The target is RPB4, a subunit of DNA-directed RNA polymerase II, from Ecdysozoa.

Target sequence: MVLEFENAETLLISEVHMLLEHRKDQNESAEDEQEFSDVFMKTLTYTDRFRKFKNKETISAVRNLLMQTKKLHKFELAAIANLCPETTEEAKSLIPSLEGRFEDEELQAILDDIQTKRSIQY

Starting minibinder: GLSPEQEEAFASIHAPVLLANLEGDKEARKFAIKILKSFLEATKDPKIKKLLKELIAEIEKGKLIDPEDFAKKFEELMNQ

This is the structural model for those sequences.
Amino acid sequence: MVLEFENAETLLISEVHMLLEHRKDQNESAEDEQEFSDVFMKTLTYTDRFRKFKNKETISAVRNLLMQTKKLHKFELAAIANLCPETTEEAKSLIPSLEGRFEDEELQAILDDIQTKRSIQY
Amino acid sequence: GLSPEQEEAFASIHAPVLLANLEGDKEARKFAIKILKSFLEATKDPKIKKLLKELIAEIEKGKLIDPEDFAKKFEELMNQ
């Protein structure tokens, strides 16, 4: 499971949640069911609260979209994907390193495309 | 509260710290450490550098990091 992301330089909360959920599902199907620690279960709940993408196809589409944006630094990519700001004003407020590097229309188009991908997932 | 720069840092290191809590997956731990070390090299903030060095050392020892405790510790350190 983790091997699917090992070449990435950044990590999304949605990806962490997917990995934790998969590990939990494997355990429930196993003959020797094990108890997960409180920290594991808290992490699963925490990532579920904050994830912005619900399935692998959407996660991959967003990651590909952001990777094609060559002006984004890798940590800006992670911040955008994990916080999902809806407007350029919000994005620059949360991710100050974006200031001065994008036309507002250019950045807004990226943010809108992410929101479209979020709305398609069911 | 956190400055915008500190919030961006939190958003960037947040997921790899949480990944380190994936029990029974040594490759996940190695990957989390790799990402945290990359951010350690990139950041210029001495408070964030100090936090990252401590986190990496704990994760290397196999310690699980409570996500709410991490969030509180991050905020407390940034406000010193």

Every structure here comes from a model, and every effect on binding is predicted from those structures rather than measured.

The first variant combines E23M and P67V. Binder E23 sits in a loop, hydrogen-bonding to target S37 and R23 and lying against F40, while P67, in helix 4, rests on target K42 and Y46. With both mutations, predicted binding appears greatly diminished. Methionine keeps only the backbone bond to target R23, and valine loses target K42. Either loss could be responsible, and the starting design remains the incumbent.

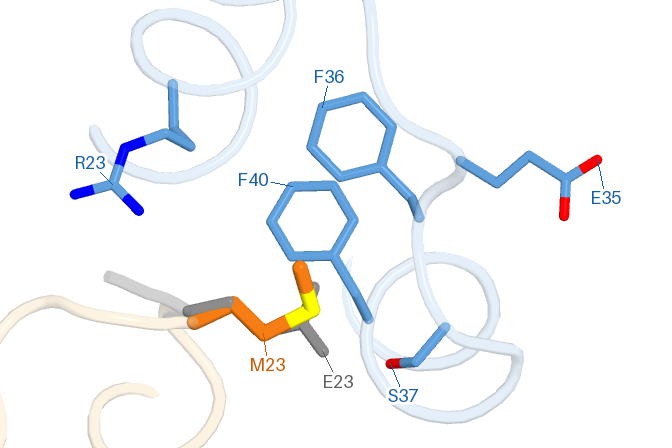
E23M near target R23, S37 and F40, with the old side chain in gray, the new one in orange and target residues in blue. Here and below, any dashes link polar atoms that lie close in one sampled model; the text follows the consensus of the predictions, so the two can differ.

Next come F31H and F39K in helix 2, where F31 covers target V2, F5, E6 and A8, and F39 meets target F75. The computed verdict is neutral, so the incumbent stays. Histidine gives up target V2 and F5 but hydrogen-bonds to the backbone of E6 and A8, and lysine still lies against target F75. New polar contacts may offset the lost hydrophobic ones.

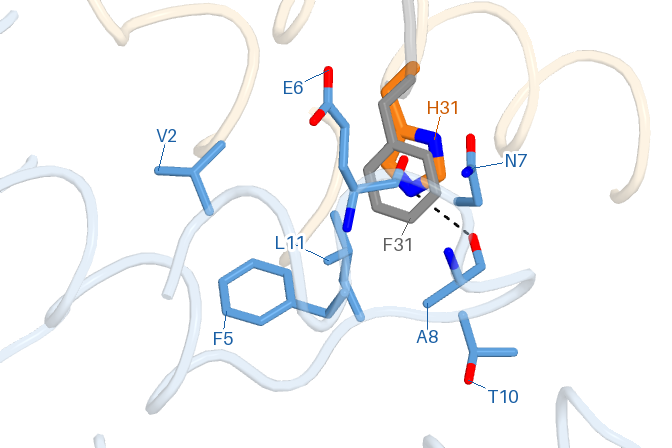
F31H beside target V2, F5, E6 and A8.

N21F replaces a helix 1 residue that touches target V39 and hydrogen-bonds to T43, while P67N changes the proline on target K42 and Y46. It would seem that the pair leaves predicted affinity far lower. The model cannot place this variant reliably, so there are no new contacts to interpret.

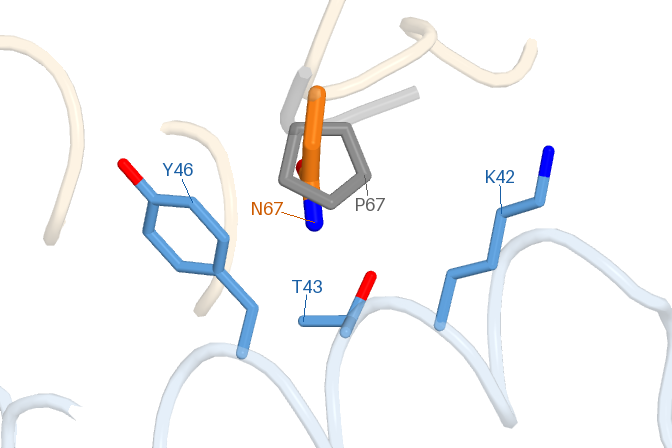
P67N overlaid on the earlier design's pose, near target K42, T43 and Y46.

S12M arrives with P67I. Binder S12, in helix 1, touches target F75 and hydrogen-bonds to its backbone, and P67 contacts target K42 and Y46. Modelled binding appears much weaker. Methionine reaches target T10 and A78 but lacks the hydrogen bond, and isoleucine, like valine, loses target K42. Extra bulk at 12 or the missing proline could each be costly.

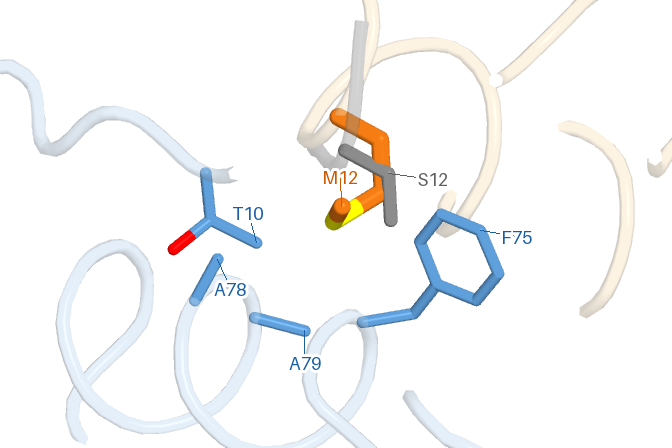
S12M among target T10, F75 and A78.

F39L, on its own, changes the ring that meets target F75. The predicted verdict is a loss. Leucine still touches that residue, perhaps less snugly than a flat ring does. Lysine was tolerated here alongside F31H, though, so an aromatic may not be essential.

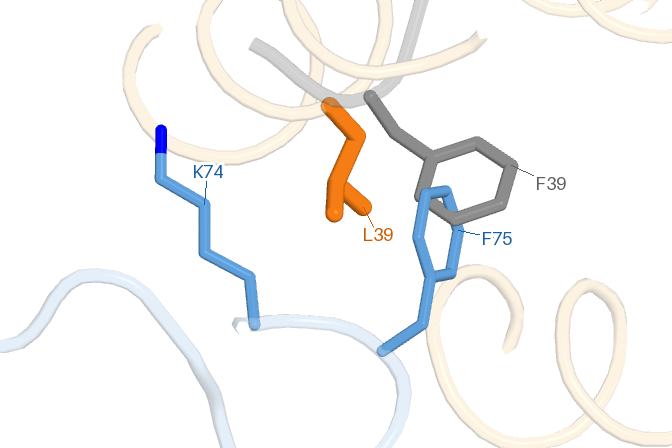
F39L next to target K74 and F75.

L18I is paired with E23M. Binder L18, in helix 1, nestles against target T43, Y46 and T47, and E23 bonds to target S37 and R23. Expected affinity ends up far lower, with no trustworthy pose. Isoleucine branches close to the backbone and may suit this helix poorly, but E23M has already featured in one steep drop.

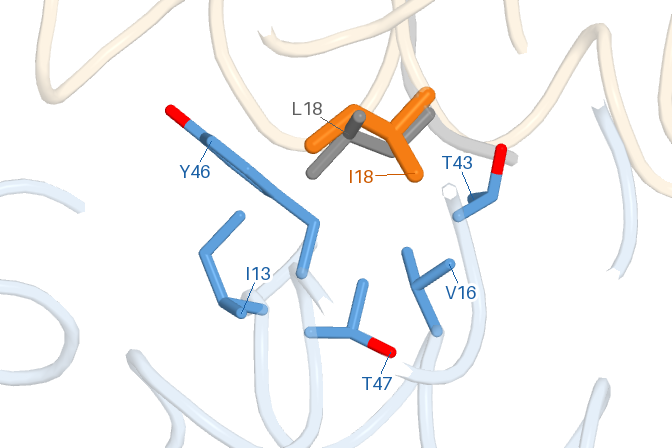
L18I facing target T43, Y46 and T47.

A15K lengthens a small helix 1 residue lying against target L11, L12 and I13. In its presence, predicted binding appears diminished. Lysine keeps those neighbors and bonds to the backbone of target L11, but binder E8 loses target I95 and S97. A long, charged side chain probably fits this hydrophobic spot badly and may nudge the helix.

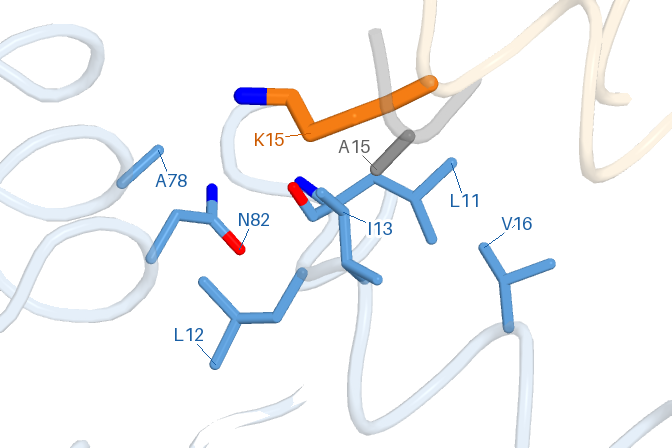
A15K against target L11, L12 and I13.

E23L and S38T alter the loop residue bonded to target S37 and R23 and a helix 2 serine bonded to target K74. The model calls this a loss. Leucine settles against target F36 and F40, threonine merely touches target K74, and neither keeps its predecessor's hydrogen bonds. A new salt bridge from binder D25 to target R23 apparently cannot compensate.

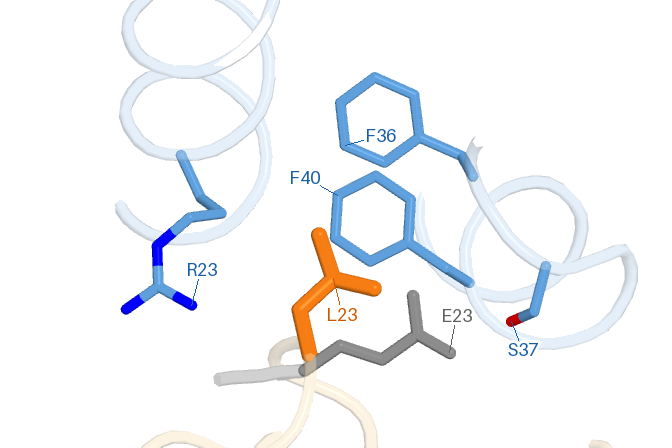
E23L near target R23, F36, S37 and F40.

E8M and H14E both fall in helix 1. Binder E8 touches target I95 and P96 and bonds to S97, but sits near the like-charged E76. Binder H14 touches target I13 and hydrogen-bonds to Y46. It would seem that the pair leaves predicted affinity higher, and this variant becomes the incumbent. Methionine lies against target F75 and I95, while glutamate preserves the histidine's contacts. Trading charge repulsion for hydrophobic packing is a plausible reason, although neither mutation is tested alone.

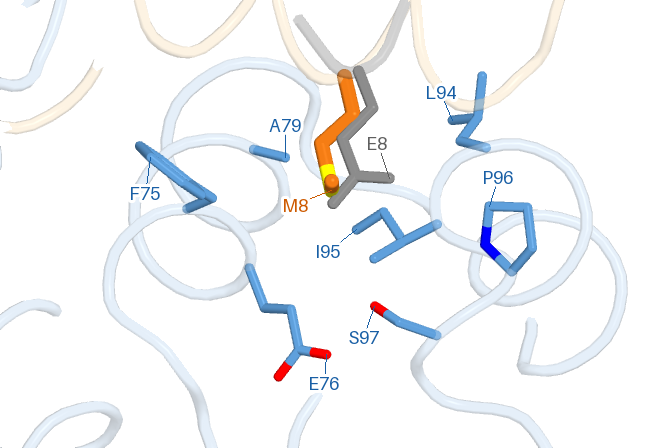
E8M among target F75, E76, I95 and P96.

A42E changes a helix 2 alanine that only grazes target F75. Modelled binding appears enhanced, and the new incumbent carries E8M, H14E and A42E. Glutamate hydrogen-bonds to target H73, forms a salt bridge with K74 and rests against F75. Its length and negative charge probably let it engage partners that alanine cannot.

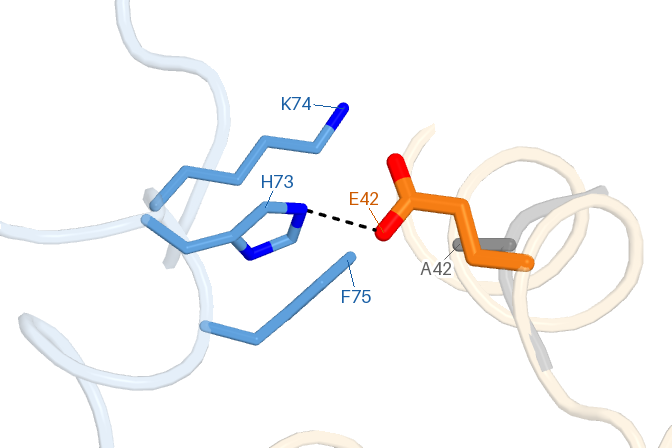
A42E beside target H73, K74 and F75.

I35T joins F39L in helix 2, where I35 contacts target T10 and L11 and F39 contacts target F75. The computed verdict is a loss. The smaller, more polar threonine lets go of target L11, and binder E42 loses its salt bridge. Since F39L was unfavorable by itself earlier, the threonine's share is unclear.

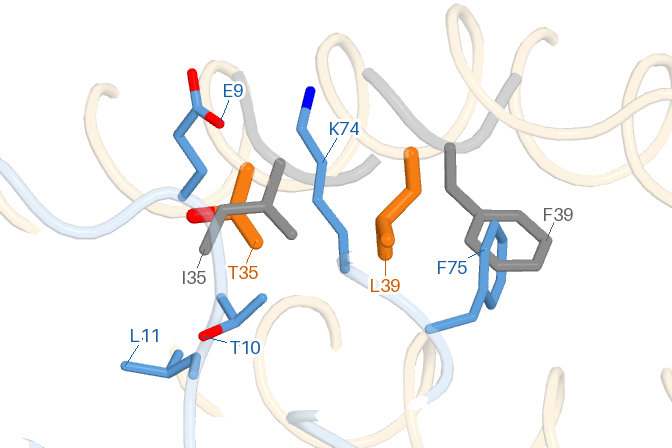
I35T and F39L with target T10, L11, K74 and F75.

L22I is combined with F39L. Binder L22, in the loop after helix 1, lies against target L19, L20 and R23, and F39 against target F75. Predicted affinity comes out lower. Isoleucine loses target L19, while the new leucine touches target K74 as well as F75. Binder A15 also slips off target L12 and I13, suggesting a small shift in fit.

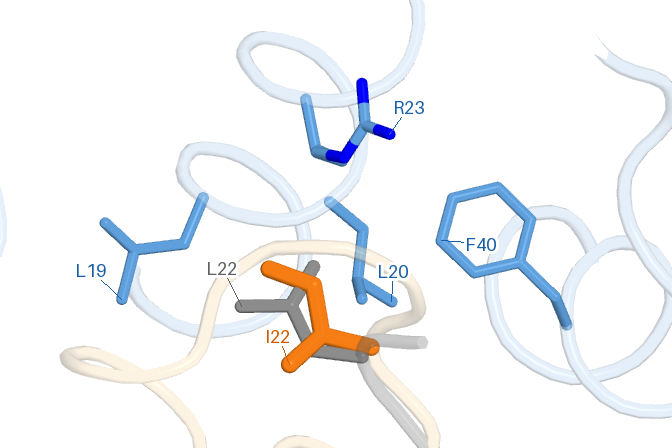
L22I near target L19, L20 and R23.

P4W and L18M change helix 1 residues that touch target P96 and target T43 and Y46, respectively. With them, modelled binding appears sharply diminished. Tryptophan adds target S97 and methionine adds target T47, yet binder E14 and E68 both stop packing against target Y46. The new side chains may gain their contacts by unsettling others.

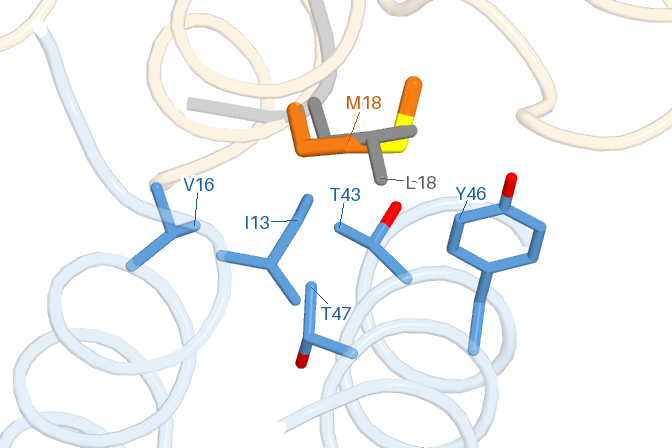
L18M facing target T43, Y46 and T47.

P16R and I65R put arginines in place of a helix 1 proline on target L11 and a loop isoleucine that just brushes target V39. The predicted verdict is a large loss. No dependable pose emerges, so contacts cannot explain it, though both mutations bring a large, charged group toward a hydrophobic neighbor.

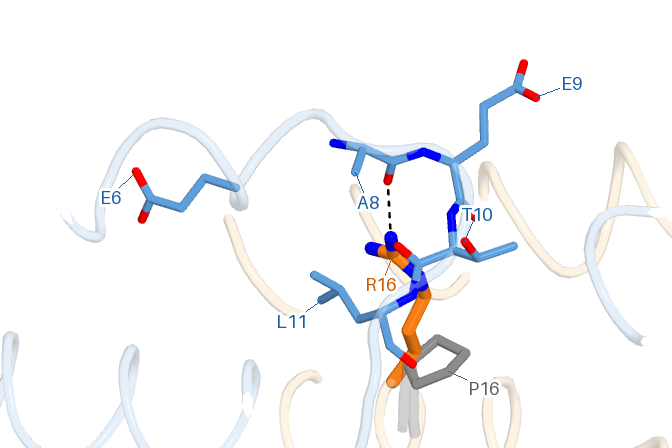
P16R near target A8, T10 and L11.

F39L returns alone, changing the contact with target F75 in the current incumbent. It would seem to leave predicted affinity lower here too. Leucine keeps that contact, while the distant binder E68 loses target Y46 and its salt bridge to R49. The repeat supports a preference for phenylalanine over leucine, without making the cause plain.

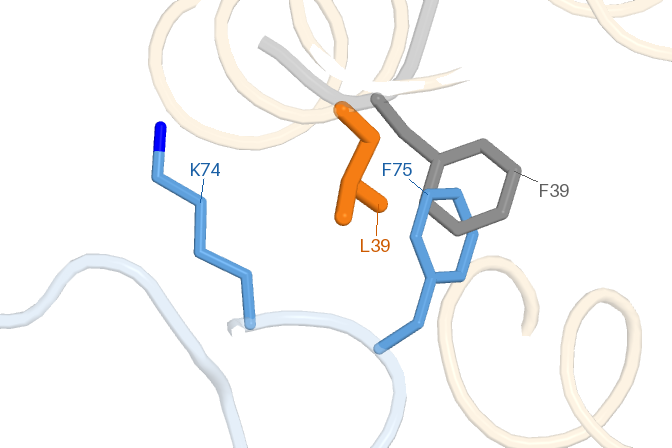
F39L beside target K74 and F75.

N21K and F39V replace the asparagine bonded to target T43 and the ring on target F75. In their presence, expected binding appears greatly diminished. Lysine touches only target V39, and the short valine still reaches target F75. Both variants that replace binder N21 fall steeply, which hints that its hydrogen bond matters, but each carries a second mutation.

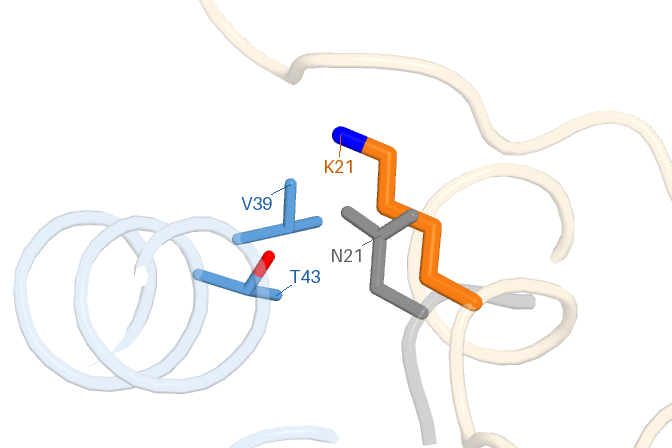
N21K near target V39 and T43.

S12A removes the hydroxyl from a serine that, in the incumbent, touches target F75 without hydrogen-bonding to it. The model scores a loss. Alanine keeps the contact, and binder E68 again parts from target Y46 and R49. The local contacts offer no clear explanation.

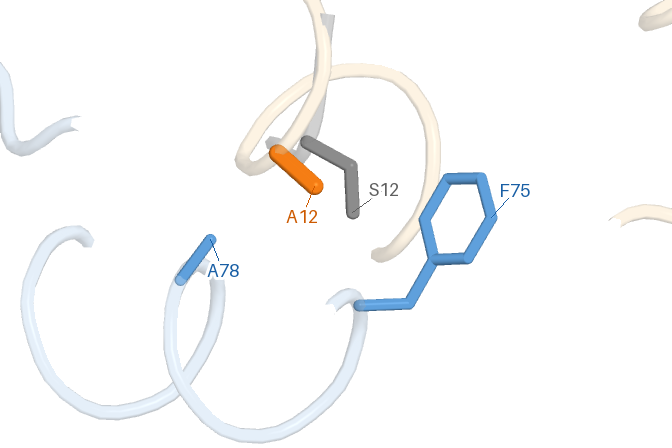
S12A next to target F75 and A78.

L22I, by itself, reshapes the side chain on target L19, L20 and R23. Predicted affinity turns out lower. Isoleucine again loses target L19, even as binder L18 and L19 pick up contacts. The two side chains are the same size, so branching is the likely issue, with leucine reaching farther across this patch.

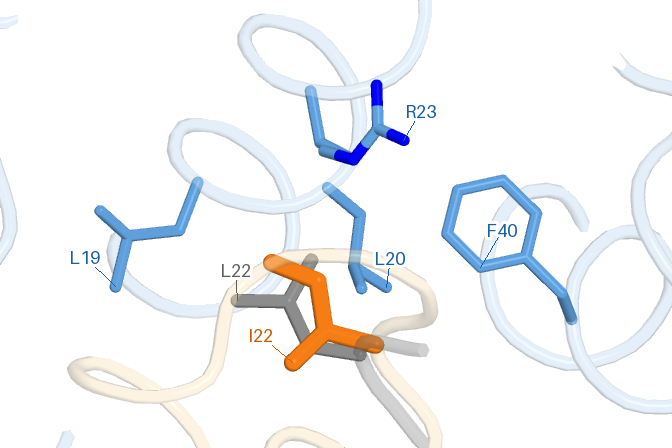
L22I against target L19, L20 and R23.

The best design overall carries E8M, H14E and A42E. It is predicted to bind far better than the start, and its interface is modelled with confidence.

Final sequence: GLSPEQEMAFASIEAPVLLANLEGDKEARKFAIKILKSFLEETKDPKIKKLLKELIAEIEKGKLIDPEDFAKKFEELMNQ

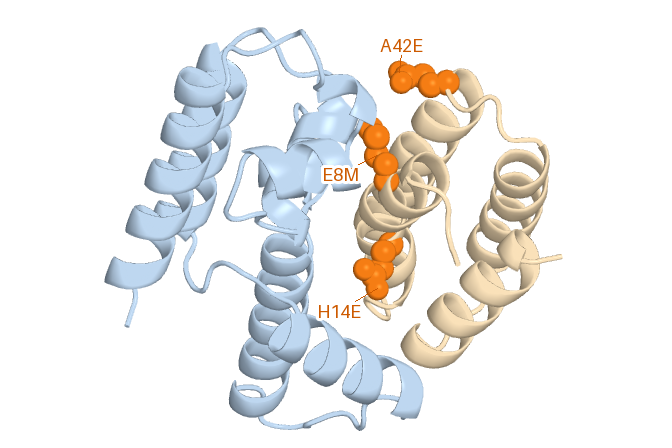
The final complex, with the target in pale blue, the binder in pale orange and the side chains that differ from the start as orange spheres.

The predictions favor a binder that lays helix 1 along the target's hydrophobic surface, with side chains closely matched in shape. Position 15 does better with alanine than lysine against target L11, L12 and I13, and position 22 with leucine than isoleucine against target L19, L20 and R23. Around target F75, they prefer serine to alanine at 12 and phenylalanine to leucine at 39. Methionine at 8, near the acidic target E76, is favored together with glutamate at 14, which bonds to target Y46.

Among polar contacts, the clearest case is glutamate at 42, reaching target H73 and K74. Binder N21 and E23, bonded to target T43 and S37, also look worth keeping, as do L18 and P67 around target Y46, though these are only ever changed in pairs. The predictions argue against long, charged side chains in tight hydrophobic spots, against giving up hydrogen bonds for bulk, and against assuming that one hydrophobic residue can stand in for another.